# Editing a minibinder against D,D-heptose 1,7-bisphosphate phosphatase

Our target is bacterial D,D-heptose 1,7-bisphosphate phosphatase.

Target sequence: MSTERKAIFLDRDGVINQEINYLHKIEDFKFTDNCISALKLLQSAGYSLFIVTNQAGIGRGYYSESDFHNLMNWLDTELAKHGVNITDIEFCPHHPTGATGIYKRYCTCRKPKPGMLLNLIGKHDVDVSKSFMVGDKFSDLEAAEAAGIEKCILVKTGHAFRTENTPSRWQIFDSLFSFAQKLNQDS

Starting binder: NRTAKLKKELEESLKKLKKGEGSKAEIYEDIAYKFKELVENASSGDQAKIAIKAYKEIRKEFKDPDDLEEMYFYLDDEDREEFKEAFEKAENQ

Backbone model:
């Protein structure tokens, strides 16, 4: 591997945007507090930024892949206004029991399976030993561990959890921003 | 037989959970998906008996209320609600 990059892999819902279940409309999108500032800090620390998101609402028929891509294109444009670049995005539209048609399957990409992360790691020559996963759900972090990412960050801005029941190997932060501040302080 | 296969796969997931083997997130999702399918596909008396037996096996593994609550923290919102619905249906039988 001639060039290795360090990465921050990010869940979207509950990390970047406020969780409203099945977010697919631009007018409903709201950043988590200080999210753009957090992304700027992480990028300035030399990390490539990736989004890794389960989008089972597509397979369930609540919105289309076109709706998802329209929202993500808008998000790219909004972040670019602030000098933030998302290097790549992976999403999984499948669900094994709740979806219909071609989306109804036991896939290898839906978190906690590592398929989306493995694709990005391979495609972008990512150094997993220098990289982080940031999620709001236990399944996000187990997907990262299955992909070989040991640095797993759980944030409180999305899915509810009890800190006393969280595996001790995961670091917990109030938000993506508080993690970004800590990471910037330690570098 | 699909019902028998689902029941066997569910039992394998419960054994992994009991032994502390593998990814908890995958195990909890496998339990939720396969149990939901067992309950929803139960169209005969024999299939219903198999679903009720699966319910009882899950209940034995999750006797402590905190155990079931942990599973719920791993599941996304709709998977959790679908599992709860199937679990309550089997409980009432």
């Amino acid at each position: 591997m001639s060039t290795e990059r360090k990465a921050i892999f990010l869940d979207r819902d509950g990390v970047i945007n406020q969780e409203i279940n099945y977010l697919h409309k631009i007018e409903d999108f709201k950043f988590t507090d200080n999210c753009i500032s957090a992304l700027k800090l992480l990028q300035s620390a030399g990390y490539s930024l990736f989004i890794v998101t389960n989008q089972a609402g597509i397979g369930r028929g609540y919105y289309s892949e076109s709706d998802f891509h329209n929202l993500m294109n808008w998000l790219d444009t909004e972040l670019a206004k602030h000098g933030v670049n998302i290097t790549d995005i992976e999403f999984c539209p499948h669900h094994p029991t709740g979806a219909t048609g071609i989306y109804k399957r036991y896939c290898t990409c839906r978190k906690p399976k590592p398929g989306m992360l493995l694709n990005l790691i391979g495609k972008h020559d990512v150094d997993v030993s220098k990289s982080f996963m940031v999620g709001d759900k236990f399944s996000d972090l187990e997907a990262a561990e299955a992909a070989g990412i040991e640095k797993c960050i759980l944030v409180k801005t999305g899915h509810a959890f009890r800190t006393e029941n969280t595996p001790s190997r995961w670091q917990i932060f109030d938000s993506l921003f508080s993690f970004a501040q800590k990471l910037n302080q330690d570098s | 037989n699909r019902t028998a296969k689902l029941k066997k796969e569910l039992e394998e997931s419960l054994k992994k959970l009991k032994k502390g083997e593998g990814s908890k997130a995958e195990i909890y999702e496998d339990i939720a998906y396969k149990f939901k399918e067992l309950v929803e596909n139960a169209s005969s008396g024999d299939q219903a008996k198999i679903a009720i037996k699966a319910y009882k096996e899950i209940r034995k593994e999750f006797k402590d209320p905190d155990d079931l609550e942990e599973m719920y923290f791993y599941l996304d919102d709709e998977d959790r609600e679908e599992f709860k619905e199937a679990f309550e249906k089997a409980e009432n039988q």

Nothing here is measured in a lab: every structure and every outcome is a computed prediction.

## Round 1

We begin in the binder's helix 2, with A to M at position 25 and E to K at position 26. A25 nestles against the target's P112, S139 and E142, while E26 forms a salt bridge with its K113.

The pair is predicted to be severely damaging, and no reliable binding pose emerges. Methionine may crowd the site, and lysine may repel K113.

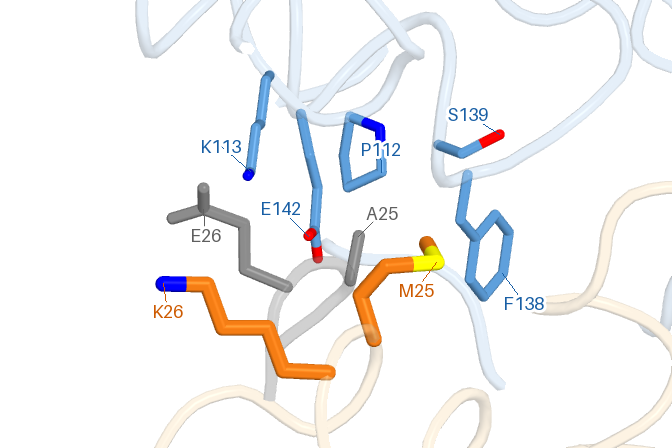
A to M at position 25 and E to K at position 26, with old side chains gray, new ones orange, and target residues, including P112, K113 and E142, blue. The close-ups each come from a single predicted structure, whose polar contacts are dashed; a bond that most other predictions lack is treated as absent in the text.

## Round 2

Next come L to R at position 75 and E to L at position 82. The binder's L75 only grazes target H159; E82 pairs with target R60.

This too is predicted to be very damaging, leaving the binder's placement uncertain. Both edits make it more positive, which probably suits this basic patch poorly.

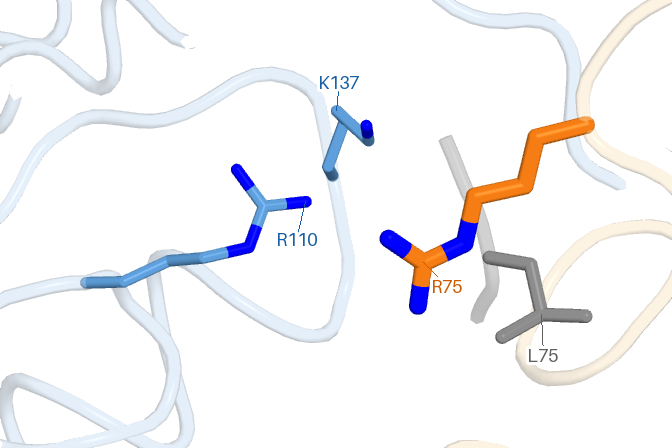
L to R at position 75, overlaid on the earlier pose, near target R110 and K137.

## Round 3

Now take K to V at position 36 and F to Y at position 73. The lysine touches target T97; the phenylalanine, target F161 and R162.

The edits are predicted to be tolerated, without gain, so the baseline stands. Valine loses T97, while tyrosine adds target F138 and N165, perhaps an even trade.

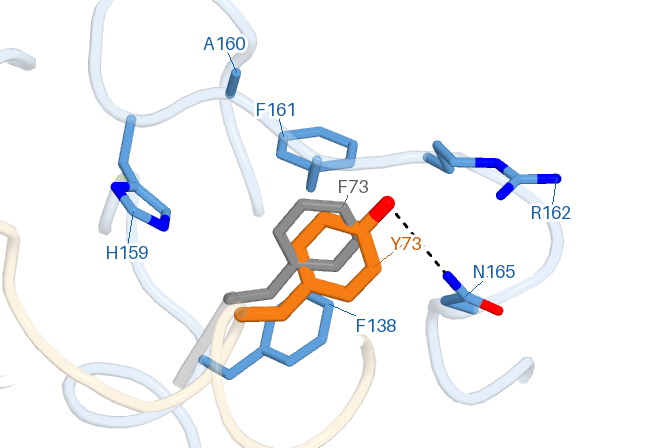
F to Y at position 73, among target F138, F161, R162 and N165.

## Round 4

Here we have I to V at position 27, which has no stable target contact, and F to L at position 73, replacing that same ring in helix 4.

The prediction is advantageous, and both edits enter the baseline. V27 still makes no lasting contact, while L73 rests against target F138, F161 and N165. Leucine may fit this largely hydrophobic patch better than either ring, though valine could contribute indirectly.

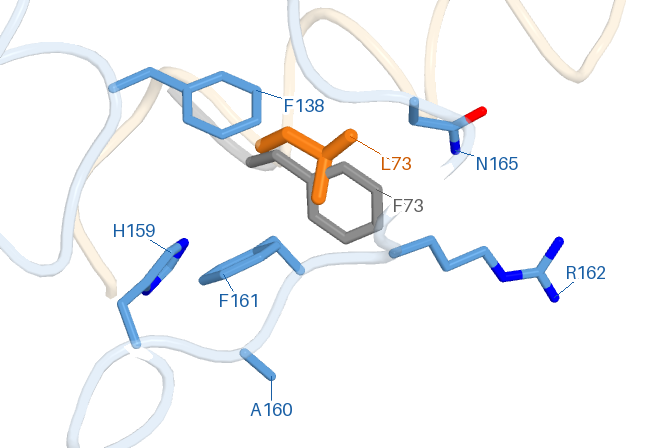
F to L at position 73, beside target F138, F161 and N165.

## Round 5

Consider E to Q at position 37 and E to R at position 78. E37 touches target T97; E78, in helix 5, bonds to target Y22, Y62 and R60.

Together they are predicted to be highly damaging. There is no dependable pose to inspect, but an arginine facing R60 plausibly turns attraction into repulsion.

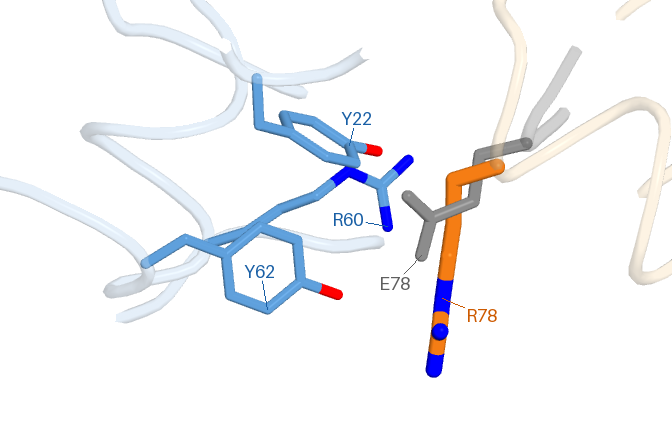
E to R at position 78, with target Y22, R60 and Y62.

## Round 6

This round brings E to Q at position 29, which leans on target P112, and S to D at position 44, a loop site without stable target contact.

These are predicted to be advantageous, and we carry both forward. Q29 keeps P112 and hydrogen-bonds to the backbone of target K111; D44 finds no regular partner. Glutamine's amide can donate a hydrogen bond where glutamate cannot, a possible explanation, although neither edit is tested alone.

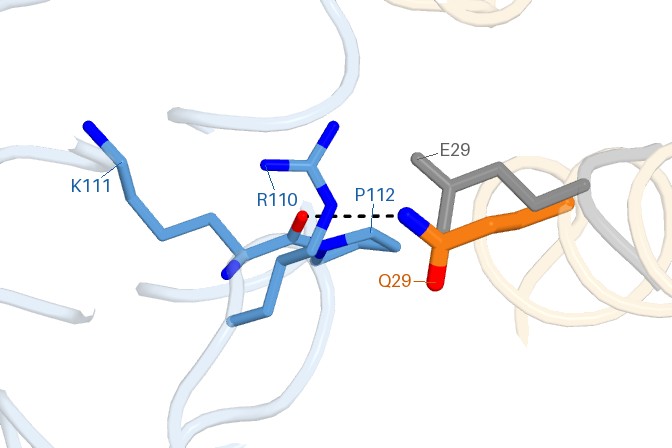
E to Q at position 29, beside target R110, K111 and P112.

## Round 7

What about Y to E at position 33 and E to A at position 37? Y33 lies against target H95, P96 and Y106 and hydrogen-bonds to R110. E37 bonds to that same Y106.

The predicted effect is severely damaging. E33 retains only P96, and A37 loses its partner. A small charged group probably cannot cover the surface the ring does.

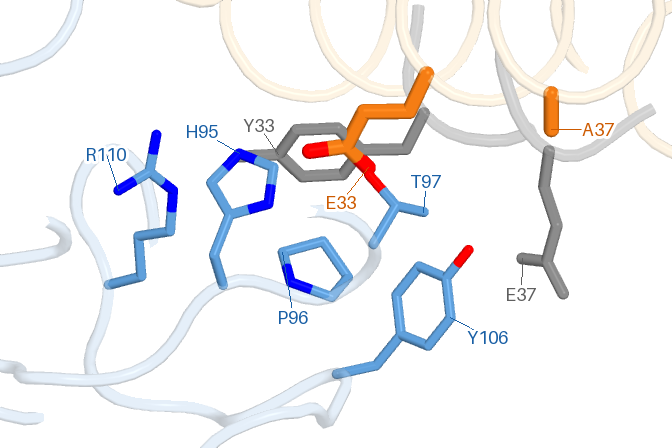
Y to E at position 33 and E to A at position 37, facing target H95, P96, Y106 and R110.

## Round 8

We turn to K to Y at position 36 and D to G at position 77. K36 hydrogen-bonds to target T97, near the like-charged R60; D77 bonds to target H159.

Both together are predicted to be tolerated, and the baseline stays. Y36 still touches T97, while G77 lets go of H159, suggesting that neither hydrogen bond is essential.

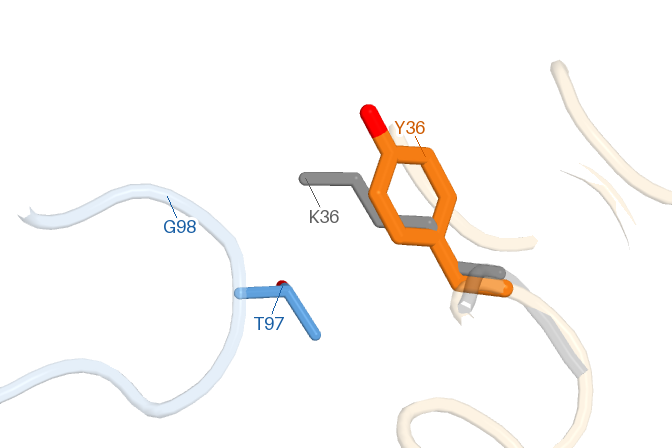
K to Y at position 36, near target T97 and G98.

## Round 9

Now two acids become amides: D to N at position 76 and D to N at position 79. Both aspartates form salt bridges with target R110. D76 also bonds to target N54 and S139, and D79 to target H95.

The combination is predicted to be very damaging, and yields no trustworthy pose. R110 likely needs negative charge from at least one of these positions.

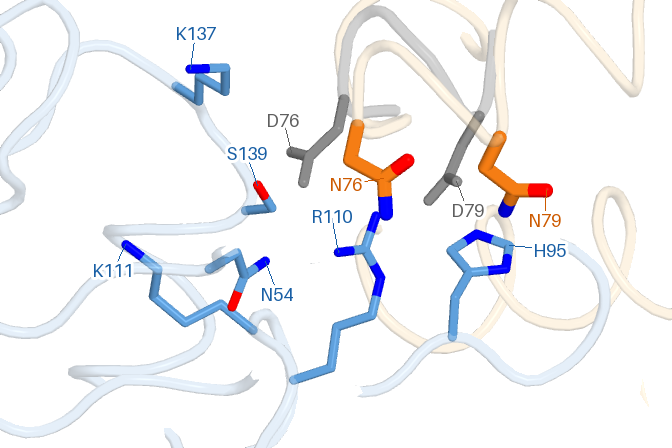
D to N at positions 76 and 79, overlaid on the earlier pose, with target N54, H95, R110 and S139.

## Round 10

In the loop before helix 5, we try L to H at position 75, which brushes target H159, and D to Q at position 76, a partner of target R110.

Again the prediction is severely damaging, with no settled pose. Glutamine is neutral and longer, so it may disrupt this polar network, but histidine could also disturb the loop.

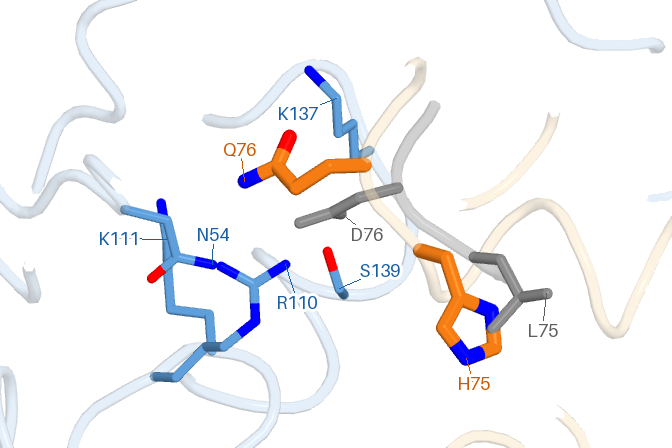
L to H at position 75 and D to Q at position 76, near target N54, R110 and S139.

## Round 11

Next are D to P at position 77 and E to D at position 78. D77 bonds to target H159; E78 bonds to target Y22 and pairs with R60 and R110.

This pair is predicted to be advantageous and joins the baseline. P77 rests on H159. D78 gives up Y22 but keeps both salt bridges and sits against R60. Proline may steady the start of helix 5, and the shorter acid may fit more snugly; we cannot separate the two.

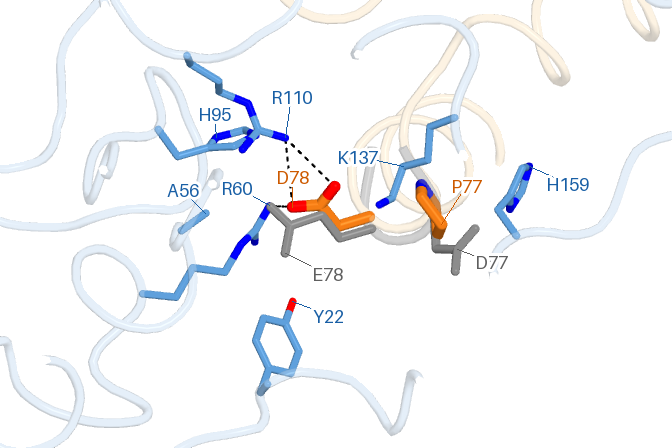
D to P at position 77 and E to D at position 78, with target R60, R110 and H159.

## Round 12

We revisit D to N at position 76, now with R to K at position 80. D76 contacts target N54, R110, K137 and S139; R80 bonds to target H159.

The prediction calls this tolerated, leaving the baseline unchanged. N76 loses the salt bridge but bonds to target S139 and the K111 backbone, while K80 loses H159. Perhaps binder D78 and D79 satisfy R110. That casts suspicion on position 79 in round 9, though the baseline there differs.

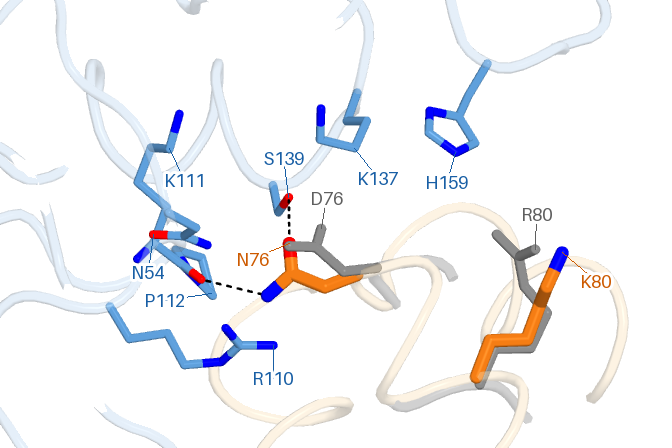
D to N at position 76 and R to K at position 80, around target R110, K111, S139 and H159.

## Round 13

Here come A to G at position 25, which sits against target P112 and E142, and E to K at position 81, which has no consistent partner.

They are predicted to be highly damaging. G25 keeps its backbone bond to E142 but loses the packing, and binder D78 loses target R110. Glycine may loosen the helix, and the charge reversal may hurt from a distance.

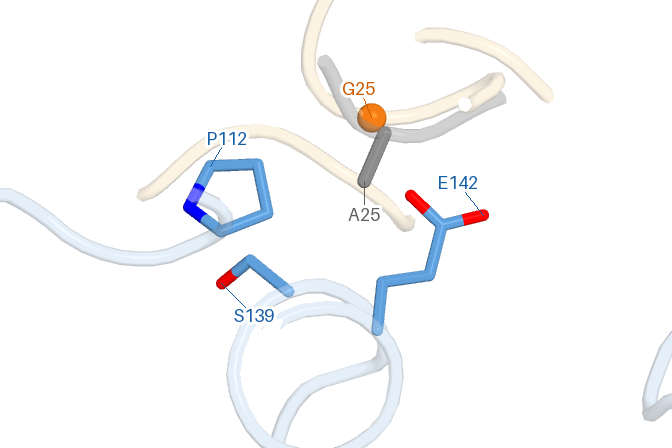
A to G at position 25, beside target P112, S139 and E142.

## Round 14

Now take K to Q at position 36, which contacts target T97, and D to Q at position 78, which bridges target R60 and R110.

This is predicted to be damaging, though less drastically. Q36 still bonds to T97. Q78 exchanges both salt bridges for hydrogen bonds to target Y22 and Y62, probably a poor substitute for charge.

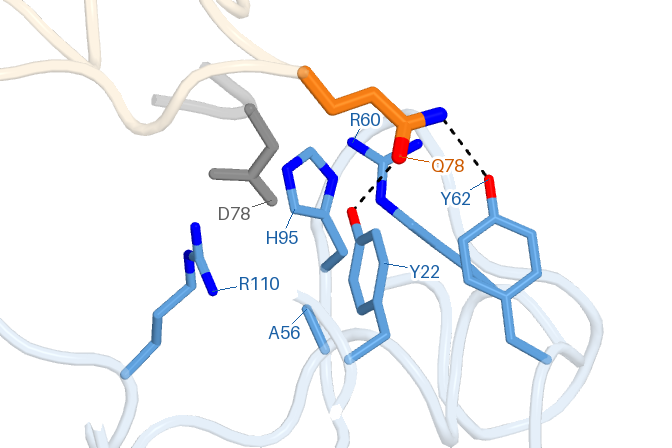
D to Q at position 78, among target Y22, R60, Y62 and R110.

## Round 15

Two side chains grow: A to Q at position 25 and Y to W at position 74. A25 touches target P112 and E142; Y74 touches target F138 and E142.

The result is predicted to be severely damaging. Q25 adds target F138 and S139, and W74 reaches target P167 and W170, but binder L73 loses F138 and N165. The extra bulk may displace better interactions.

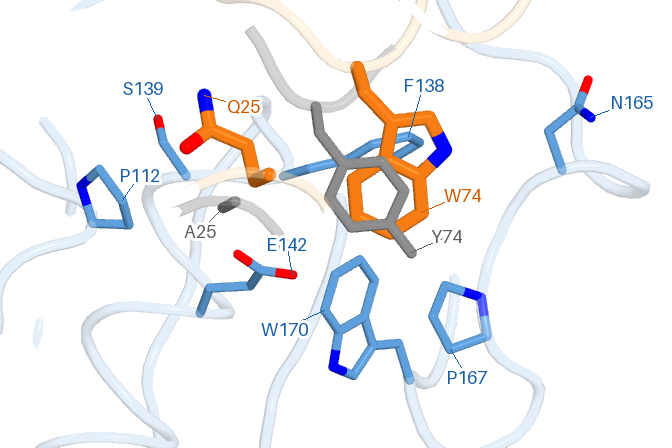
A to Q at position 25 and Y to W at position 74, with target P112, F138, E142 and W170.

## Round 16

Consider E to I at position 26, which in this baseline touches target P112, and K to R at position 36, next to target T97.

These are predicted to be tolerated, and the baseline holds. I26 lies against target P112 and K113, and R36 against T97, so packing may suffice at both sites.

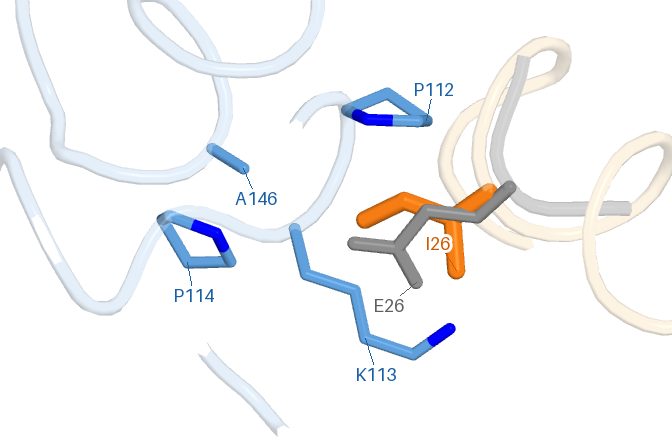
E to I at position 26, near target P112, K113 and P114.

## What this target wants

The best design comes from round 11 and also carries the edits of rounds 4 and 6. Its modelled interface is confident and far better than the starting one.

Final binder: NRTAKLKKELEESLKKLKKGEGSKAEVYQDIAYKFKELVENASDGDQAKIAIKAYKEIRKEFKDPDDLEEMYLYLDPDDREEFKEAFEKAENQ

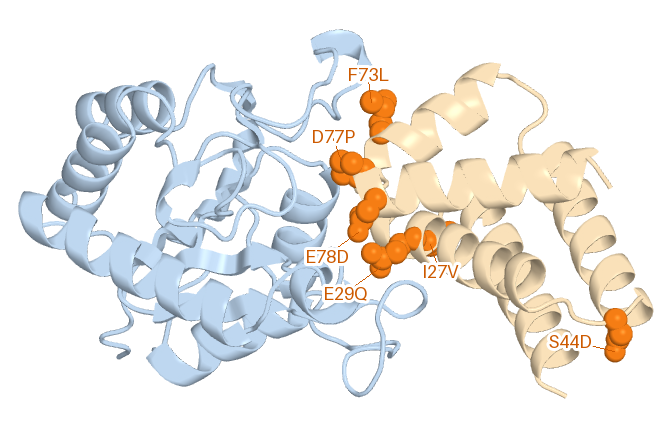
The final complex, with the target pale blue, the binder pale orange, and side chains that differ from the start as orange spheres.

So what do we take away? Because edits come in pairs, each lesson is an inference. The predictions favor an acidic binder face toward target R60 and R110, with aspartates at 78 and 79, glutamate at 82, and a short polar residue at 76. Proline suits position 77.

They also favor alanine at binder position 25, glutamine at 29 for the target's K111 backbone, tyrosine at 33 across its H95, P96 and Y106, and leucine at 73 with tyrosine at 74 against its F138. Positions 26 and 36 appear more forgiving. What they disfavor is adding positive charge to the acidic face, neutralizing 78 or both 76 and 79, removing the ring at 33, and making position 25 either larger or smaller.